Substitutions in a minibinder against NrdH-redoxin

The binder covered a largely helical face of NrdH-redoxin, a small redox protein from Actinomycetota. Nonpolar side chains lined much of this surface, with a loop and a strand-borne tryptophan toward one end and several basic residues around its margins.

Target sequence: MTTGNDDGVVVYWRPGCVFCAALLTRLRFTKLRYTKVNIWKDPEAAAYVRSVADGNETVPTVTVAGEAMVNPSRKRVLEAVATRAPHLLPE

Starting sequence of the 90-residue minibinder: SKLELLRRAFDAAYELAGDRASPEFRRFHREFFSVMAREMEEEGMSEEEILGHAAVLLAFLVLGGDREDEAMDNPELFEAYMDLIRRRIQ

Co-folded model of the target and the binder:
């Protein structure tokens, strides 16, 4: 079972974020394994997001095999997984 | 059309929430609808996915922003919200 940061996909999110809700819902209808990190409850995660989002806590931010995407679509996430961590794709 | 289904499903979520819908949430609703409509055009979206987005919206309205993930992470609760939407739009 995929847990934490070792599964290659991490979704940084916060409660009340419309784009986070949209992305996570779209990912729900895939079989992609990922980990969620609530940046409002994790100051180190919030700092990381600021480091990759031009100093802002812009969410959702998704990492695939350590490479960050700020506010990606589901399509972009799946394309990155296909390139960098294809073993996480259901097909 | 699926865009019309999305609009009806989102309207149903808003109606089910009733007086719990705040002005801040009206902005969330418009933005969420806009994102979903764009993704549907670009990637396609099944009717089940459309209902799923409305269920997330309803969960957000009912539970508040810091508890919306309770519905996302609980399959039985999520399906219950989807069923509420389904019944409303019939």
């Amino acid at each position: 079972m995929t847990t934490g940061n070792d599964d290659g996909v991490v979704v940084y999110w916060r409660p009340g974020c419309v784009f986070c809700a949209a992305l996570l819902t779209r990912l729900r209808f895939t079989k992609l394994r990922y980990t969620k990190v609530n940046i409002w409850k994790d100051p180190e995660a919030a700092a990381y997001v600021r480091s990759v989002a031009d100093g802002n806590e812009t969410v959702p931010t998704v990492t695939v095999a350590g490479e960050a995407m700020v506010n990606p679509s589901r399509k972009r996430v799946l394309e990155a997984v296909a390139t960098r961590a294809p073993h996480l794709l259901p097909e | 059309s699926k865009l019309e289904l999305l609009r009806r499903a989102f309207d149903a979520a808003y109606e089910l929430a009733g007086d719990r819908a705040s002005p801040e949430f009206r902005r969330f609703h418009r933005e969420f609808f806009s994102v979903m409509a764009r993704e549907m055009e670009e990637e396609g979206m099944s009717e089940e996915e459309i209902l799923g987005h409305a269920a997330v919206l309803l969960a957000f309205l009912v539970l508040g922003g810091d508890r919306e993930d309770e519905a996302m992470d609980n399959p039985e609760l999520f399906e219950a919200y989807m069923d509420l939407i389904r019944r409303r739009i019939q």

In the starting design, binder helix 2 lay along target V18, F19, A21 and A22 and reached R26. Helix 3 met target T25, R26, F29 and R74, helix 4 met W13, L24, R28 and K36, and helix 5 rested against R28 and F29. All structures and binding effects described here were computed, and none was checked by experiment. Each trial made substitutions in the working design, meaning the best binder up to that point, and was compared with it.

Trial 1 combined M36Y in helix 2 with E49V in helix 3 and gave a predicted loss. Binder M36 had rested on target A22, while E49 had formed salt bridges with target R26 and R74 and touched F29. The variant could not be placed reliably on the target. Removing the charge or crowding a ring against the small alanine could each have been responsible, and neither substitution was kept.

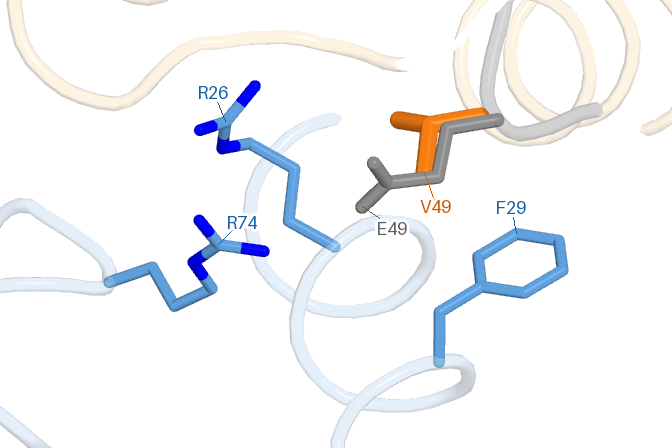
Binder substitution E49V, with the old side chain in gray, the new one in orange, and target R26, F29 and R74 in blue. Throughout, dashed lines are the polar contacts of just the one model drawn; some don't hold up in repeat predictions, and the text doesn't count them.

In trial 2, the predicted effect of G52I was negative. This helix 3 glycine had only grazed target T25 and F29, and with isoleucine in its place the binding arrangement became uncertain. The two helices may have approached too closely there to admit a bulky side chain.

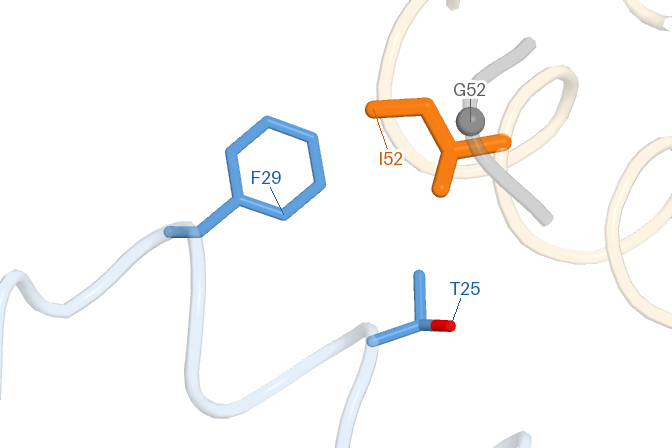
Binder G52I beside target T25 and F29.

Trial 3, E31K in helix 2, left predicted binding about the same and was not retained. The glutamate had lain against target V18, and the lysine reached both V18 and F19. Tolerance of a charge reversal suggested that these nonpolar neighbors were meeting mainly the hydrocarbon stem that both side chains share.

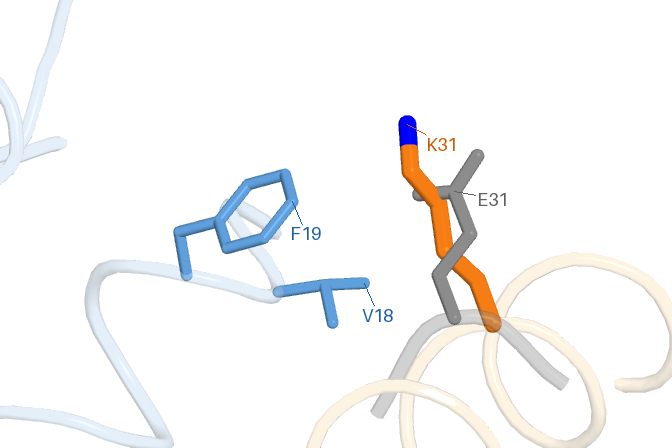
Binder E31K with target V18 and F19.

Trial 4 introduced D69I in helix 4 and produced a predicted gain. The aspartate had contacted only target W13, whereas isoleucine settled among W13, C20, A21, L24 and K36. A branched hydrocarbon probably suited this mostly nonpolar patch better than a carboxylate, which is costly to withdraw from water. D69I entered the working design.

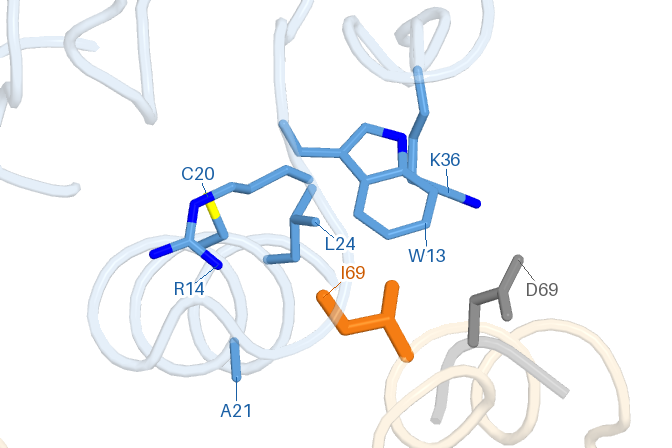
Binder D69I among target W13, R14, C20, A21, L24 and K36.

M72E, also in helix 4, brought a predicted loss in trial 5. Methionine had lain across target L24, T25 and R28. Glutamate kept the backbone hydrogen bond to R28 and added hydrogen bonds to the side chain and backbone of T25, but no longer packed against R28. The new bonds apparently did not repay the cost of placing a charge beside L24.

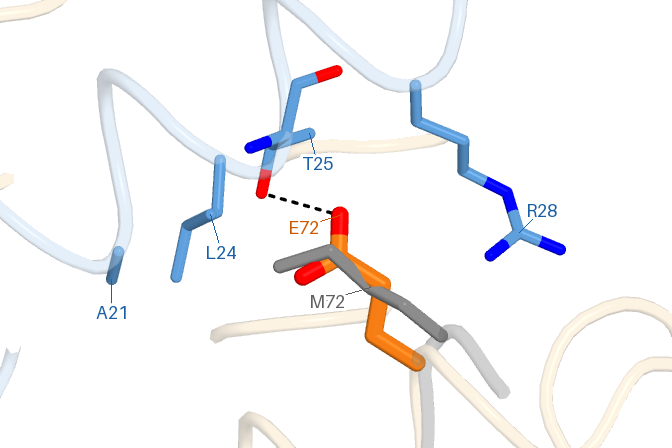
Binder M72E with target A21, L24, T25 and R28.

Trial 6 tested G52M, and the predicted effect was negative. Methionine extended to target T25, R28 and F29, where glycine had made little contact, but binder F78 lost its contact with R28. Together with the isoleucine result, this suggested that a large side chain at position 52 competed for space with the surrounding interface, even when it made contacts of its own.

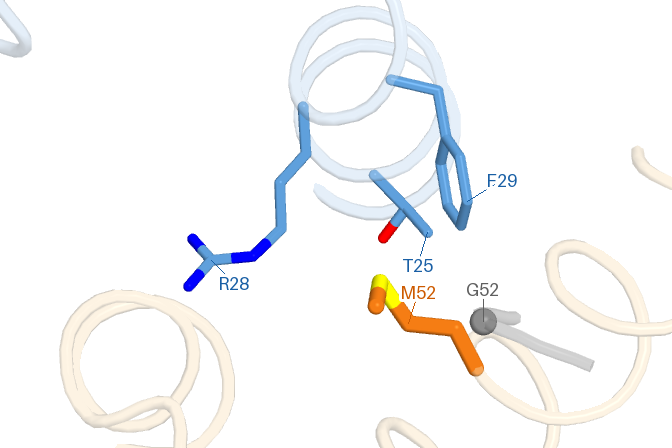
Binder G52M near target T25, R28 and F29.

In trial 7, H53R in helix 3 caused a large predicted loss. Histidine had sat against target T25 and R26, and no dependable model of the complex emerged with arginine. A longer, positively charged side chain could have crowded this site and been repelled by R26.

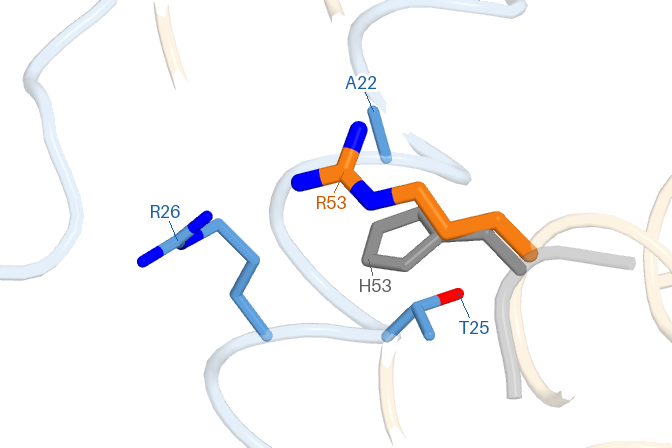
Binder H53R alongside target A22, T25 and R26.

E48D made no appreciable difference to the prediction in trial 8, so E48 stayed. Both acids touched target F29 from helix 3, and neither formed a salt bridge with the target. The extra reach of glutamate therefore seemed unnecessary for this contact.

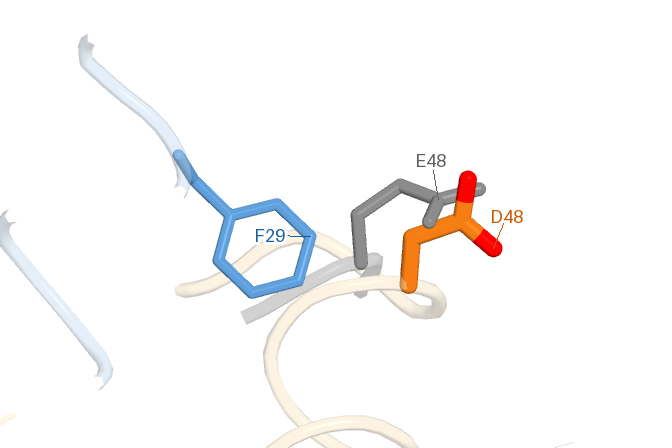
Binder E48D next to target F29.

For trial 9, D73N in helix 4, the predicted effect was strongly negative. Aspartate had formed a salt bridge with target K36, and the asparagine variant had no well-defined placement on the target. Because asparagine is nearly the same size but neutral, the result pointed to the negative charge as the important feature.

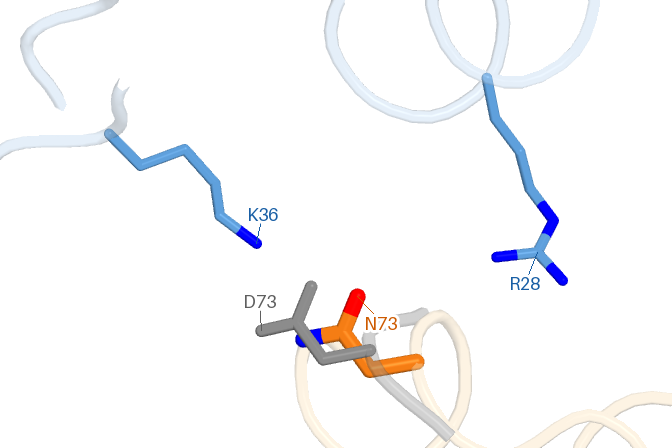
Binder D73N with target R28 and K36.

Trial 10, E43D at the end of helix 2, was predicted to be roughly neutral and was not carried forward. Aspartate preserved the salt bridge with target R26 and added one with R74, while binder E70 came against target W13. These additions brought no evident benefit, perhaps because water competes effectively for charged groups at the edge of an interface.

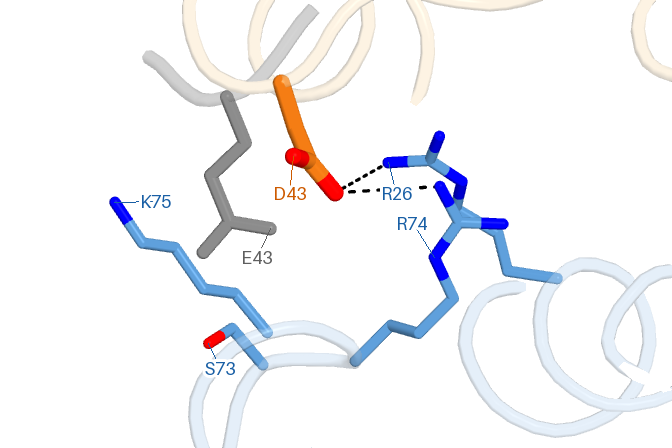
Binder E43D near target R26, S73, R74 and K75.

With V35I in trial 11, predicted binding was essentially unchanged, and valine remained. Both residues contacted target V18 and F19 from helix 2, so the added carbon found no new partner. Elsewhere, binder E68 lost its hydrogen bond to the backbone of target G16 without an apparent net cost.

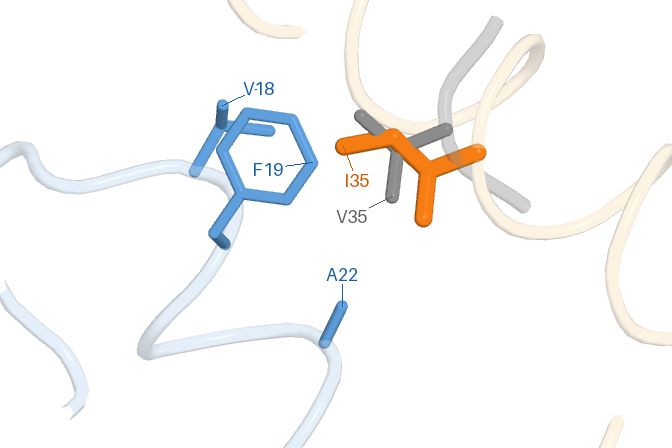
Binder V35I with target V18, F19 and A22.

Trial 12 made the substitution E49T and resulted in a predicted loss. Threonine still touched target R26 and F29, but this short, neutral residue could not replace the salt bridges to R26 and R74. The result supported a need for an acid at position 49, and suggested that E49V had contributed to the loss in trial 1.

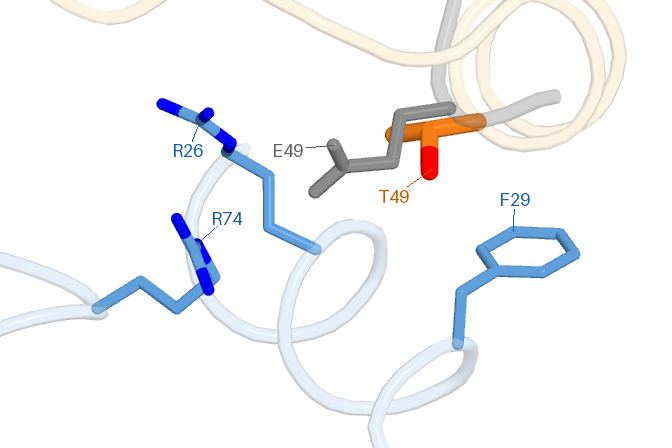
Binder E49T beside target R26, F29 and R74.

In trial 13, H53N gave neither a predicted gain nor a loss, and it was set aside. Asparagine only brushed target T25, giving up most of the contact that histidine had made with T25 and R26. The ring thus appeared dispensable, and the earlier loss with arginine more likely reflected the length or charge that arginine introduced.

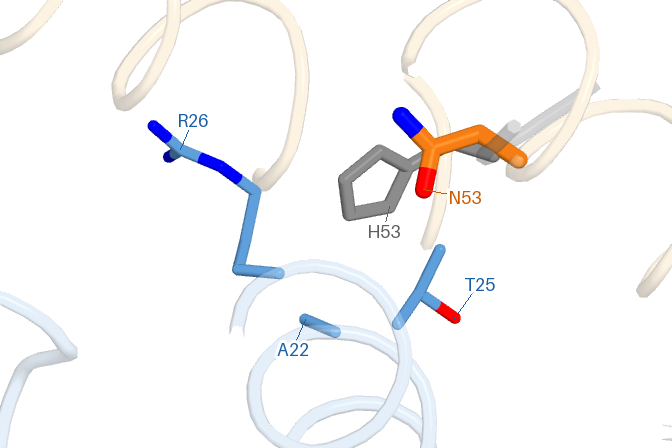
Binder H53N with target A22, T25 and R26.

The predicted effect of M72L, in trial 14, was positive. Leucine covered target L24, T25 and R28 as methionine had, although the backbone hydrogen bond to R28 disappeared. The contacts alone did not explain the gain. Leucine is less flexible than methionine and, unlike the glutamate tried earlier, uncharged, so it may have occupied the site at lower cost. M72L joined D69I in the working design.

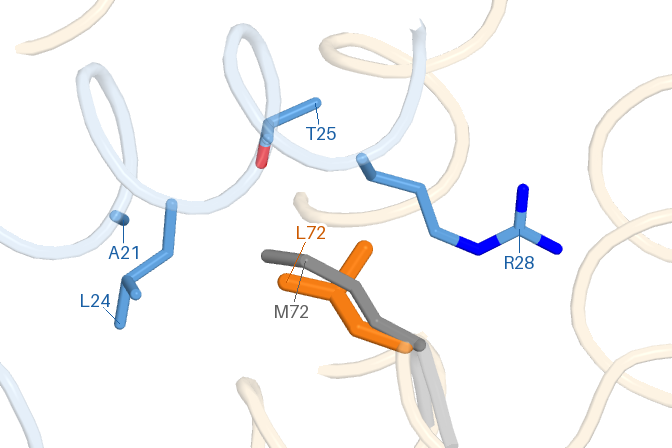
Binder M72L alongside target A21, L24, T25 and R28.

Trial 15, E68R/D73K, reversed two charges in helix 4 and led to a large predicted loss. The hydrogen bond from binder E68 to the target G16 backbone and the salt bridge from D73 to target K36 were both lost, and neither new residue engaged the target consistently. The binder also shifted, separating its E43, M45 and E48 from target S73, R26 and F29, respectively. Repulsion between binder K73 and target K36 would agree with the D73N result, although the share due to E68R could not be separated.

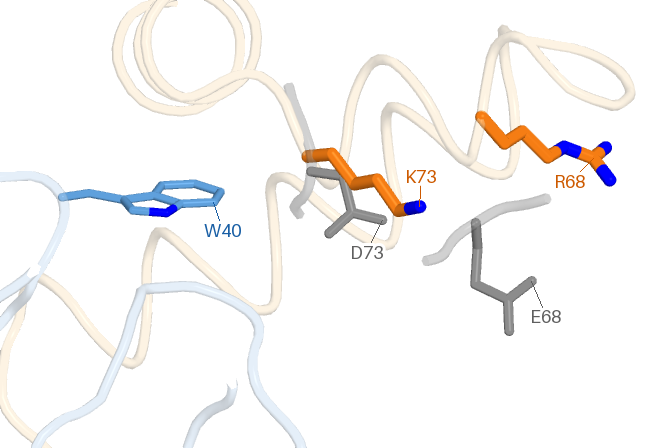
Binder E68R/D73K with target W40, the previous binder being superimposed on the new pose.

V35Y/D73E had little net effect on the prediction in trial 16 and was not adopted. Glutamate maintained the salt bridge with target K36, consistent with charge mattering more than length at position 73. Tyrosine kept the contact that valine had made with target F19 but not that with V18. Along helix 2, binder F32 gained target F19, and E43 bonded with target R74 and the K75 backbone, while binder E31, F32 and M36 parted from V18, A21 and A22, respectively. These exchanges may have offset one another.

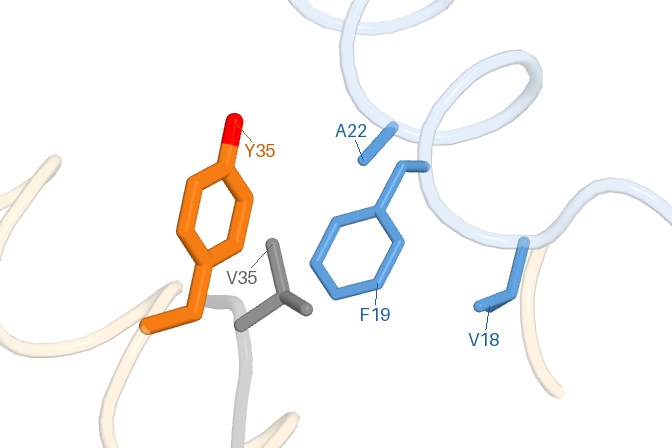
Binder V35Y near target V18, F19 and A22.

Trial 17 introduced F32Y in helix 2, for a predicted gain. The ring remained against target V18, A21 and A22, and binder H53 gained contact with A22. Meanwhile, binder E31, E43 and M45 lost their respective contacts with target V18, S73 and R26. The added hydroxyl made no hydrogen bond to the target in this model, leaving the source of the gain unclear. F32Y was added to the working design.

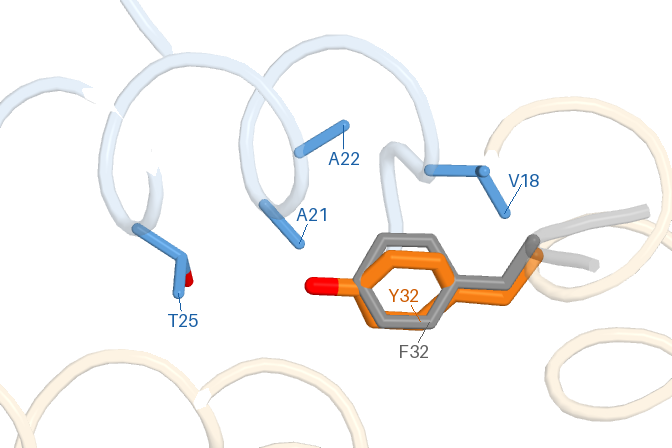
Binder F32Y with target V18, A21, A22 and T25.

In trial 18, F28A/E68W had a negative predicted effect. Alanine gave up the contacts that the helix 2 phenylalanine had made with target G16 and V18, both of which binder F60 now reached. Tryptophan exchanged the glutamate's contact with target P15 and hydrogen bond to G16 for packing against W13, C20, A21 and L24. That patch was already served by binder I69, and both I69 and Y32 lost contact with A21. Crowding by tryptophan, the missing hydrogen bond or removal of the F28 ring could each have contributed.

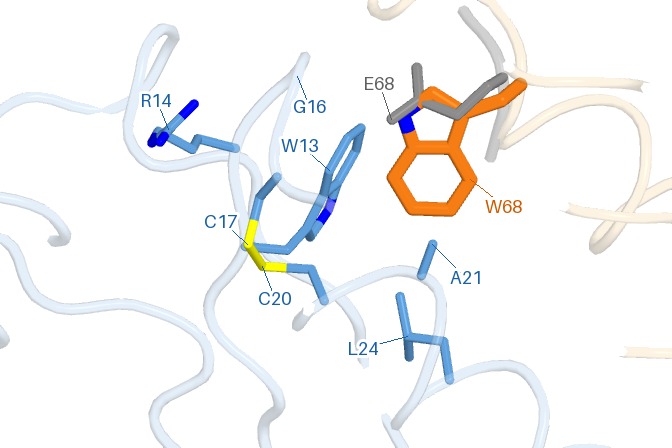
Binder E68W among target W13, G16, C20, A21 and L24.

Trial 19, M36V/L61A, yielded a predicted gain, and both substitutions were kept. Valine in helix 2 made only marginal contact with target A22, where methionine had rested, and position 61 in helix 3 had no lasting target contact before or after. Binder Y32 now formed a hydrogen bond with target T25, and E31 and M45 regained target V18 and R26. The salt bridge from binder E39 to R26 and the backbone hydrogen bond from binder G65 to target G16 were lost. The smaller side chains may have let the helices settle differently, but neither could be credited alone.

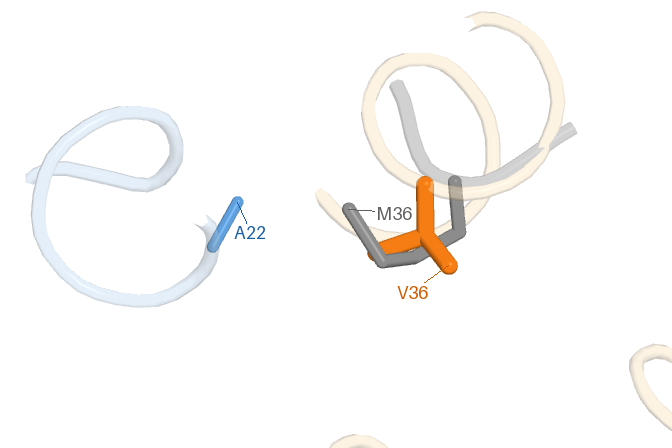
Binder M36V next to target A22.

The best design overall was that of trial 19, which carried F32Y/M36V/L61A/D69I/M72L. It showed a large predicted gain over the starting design, and its interface was modeled with confidence.

Final sequence: SKLELLRRAFDAAYELAGDRASPEFRRFHREYFSVVAREMEEEGMSEEEILGHAAVLLAFAVLGGDREIEALDNPELFEAYMDLIRRRIQ

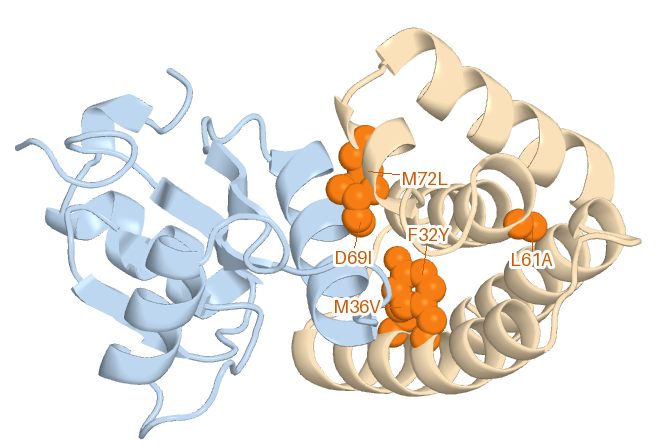
The final complex, with the target in pale blue, the binder in pale orange, and side chains that differ from the start as orange spheres.

Taken together, the predictions favored a binder with a nonpolar center flanked by acids. In helix 4, they preferred isoleucine at position 69, against target W13, A21 and L24, and leucine at 72, against target L24, T25 and R28. In helix 2, they preferred tyrosine at 32, over target V18, A21 and A22 and within reach of T25. Smaller residues at 36 and 61 were favored as a pair. The acids with the clearest support were binder E49, facing target R26 and R74, and D73, facing target K36, where glutamate was also tolerated alongside V35Y.

Binder positions 31, 35, 43 and 48 accepted the alternatives tried, as did 53 when given asparagine. The predictions disfavored bulk in place of G52, arginine at 53, an acid at 69 or 72, removal of the negative charge at 49 or 73, and the F28A/E68W combination. Additional contacts did not reliably improve predicted binding, which appeared to depend more on matching each side chain's size and charge to the part of the target it faced.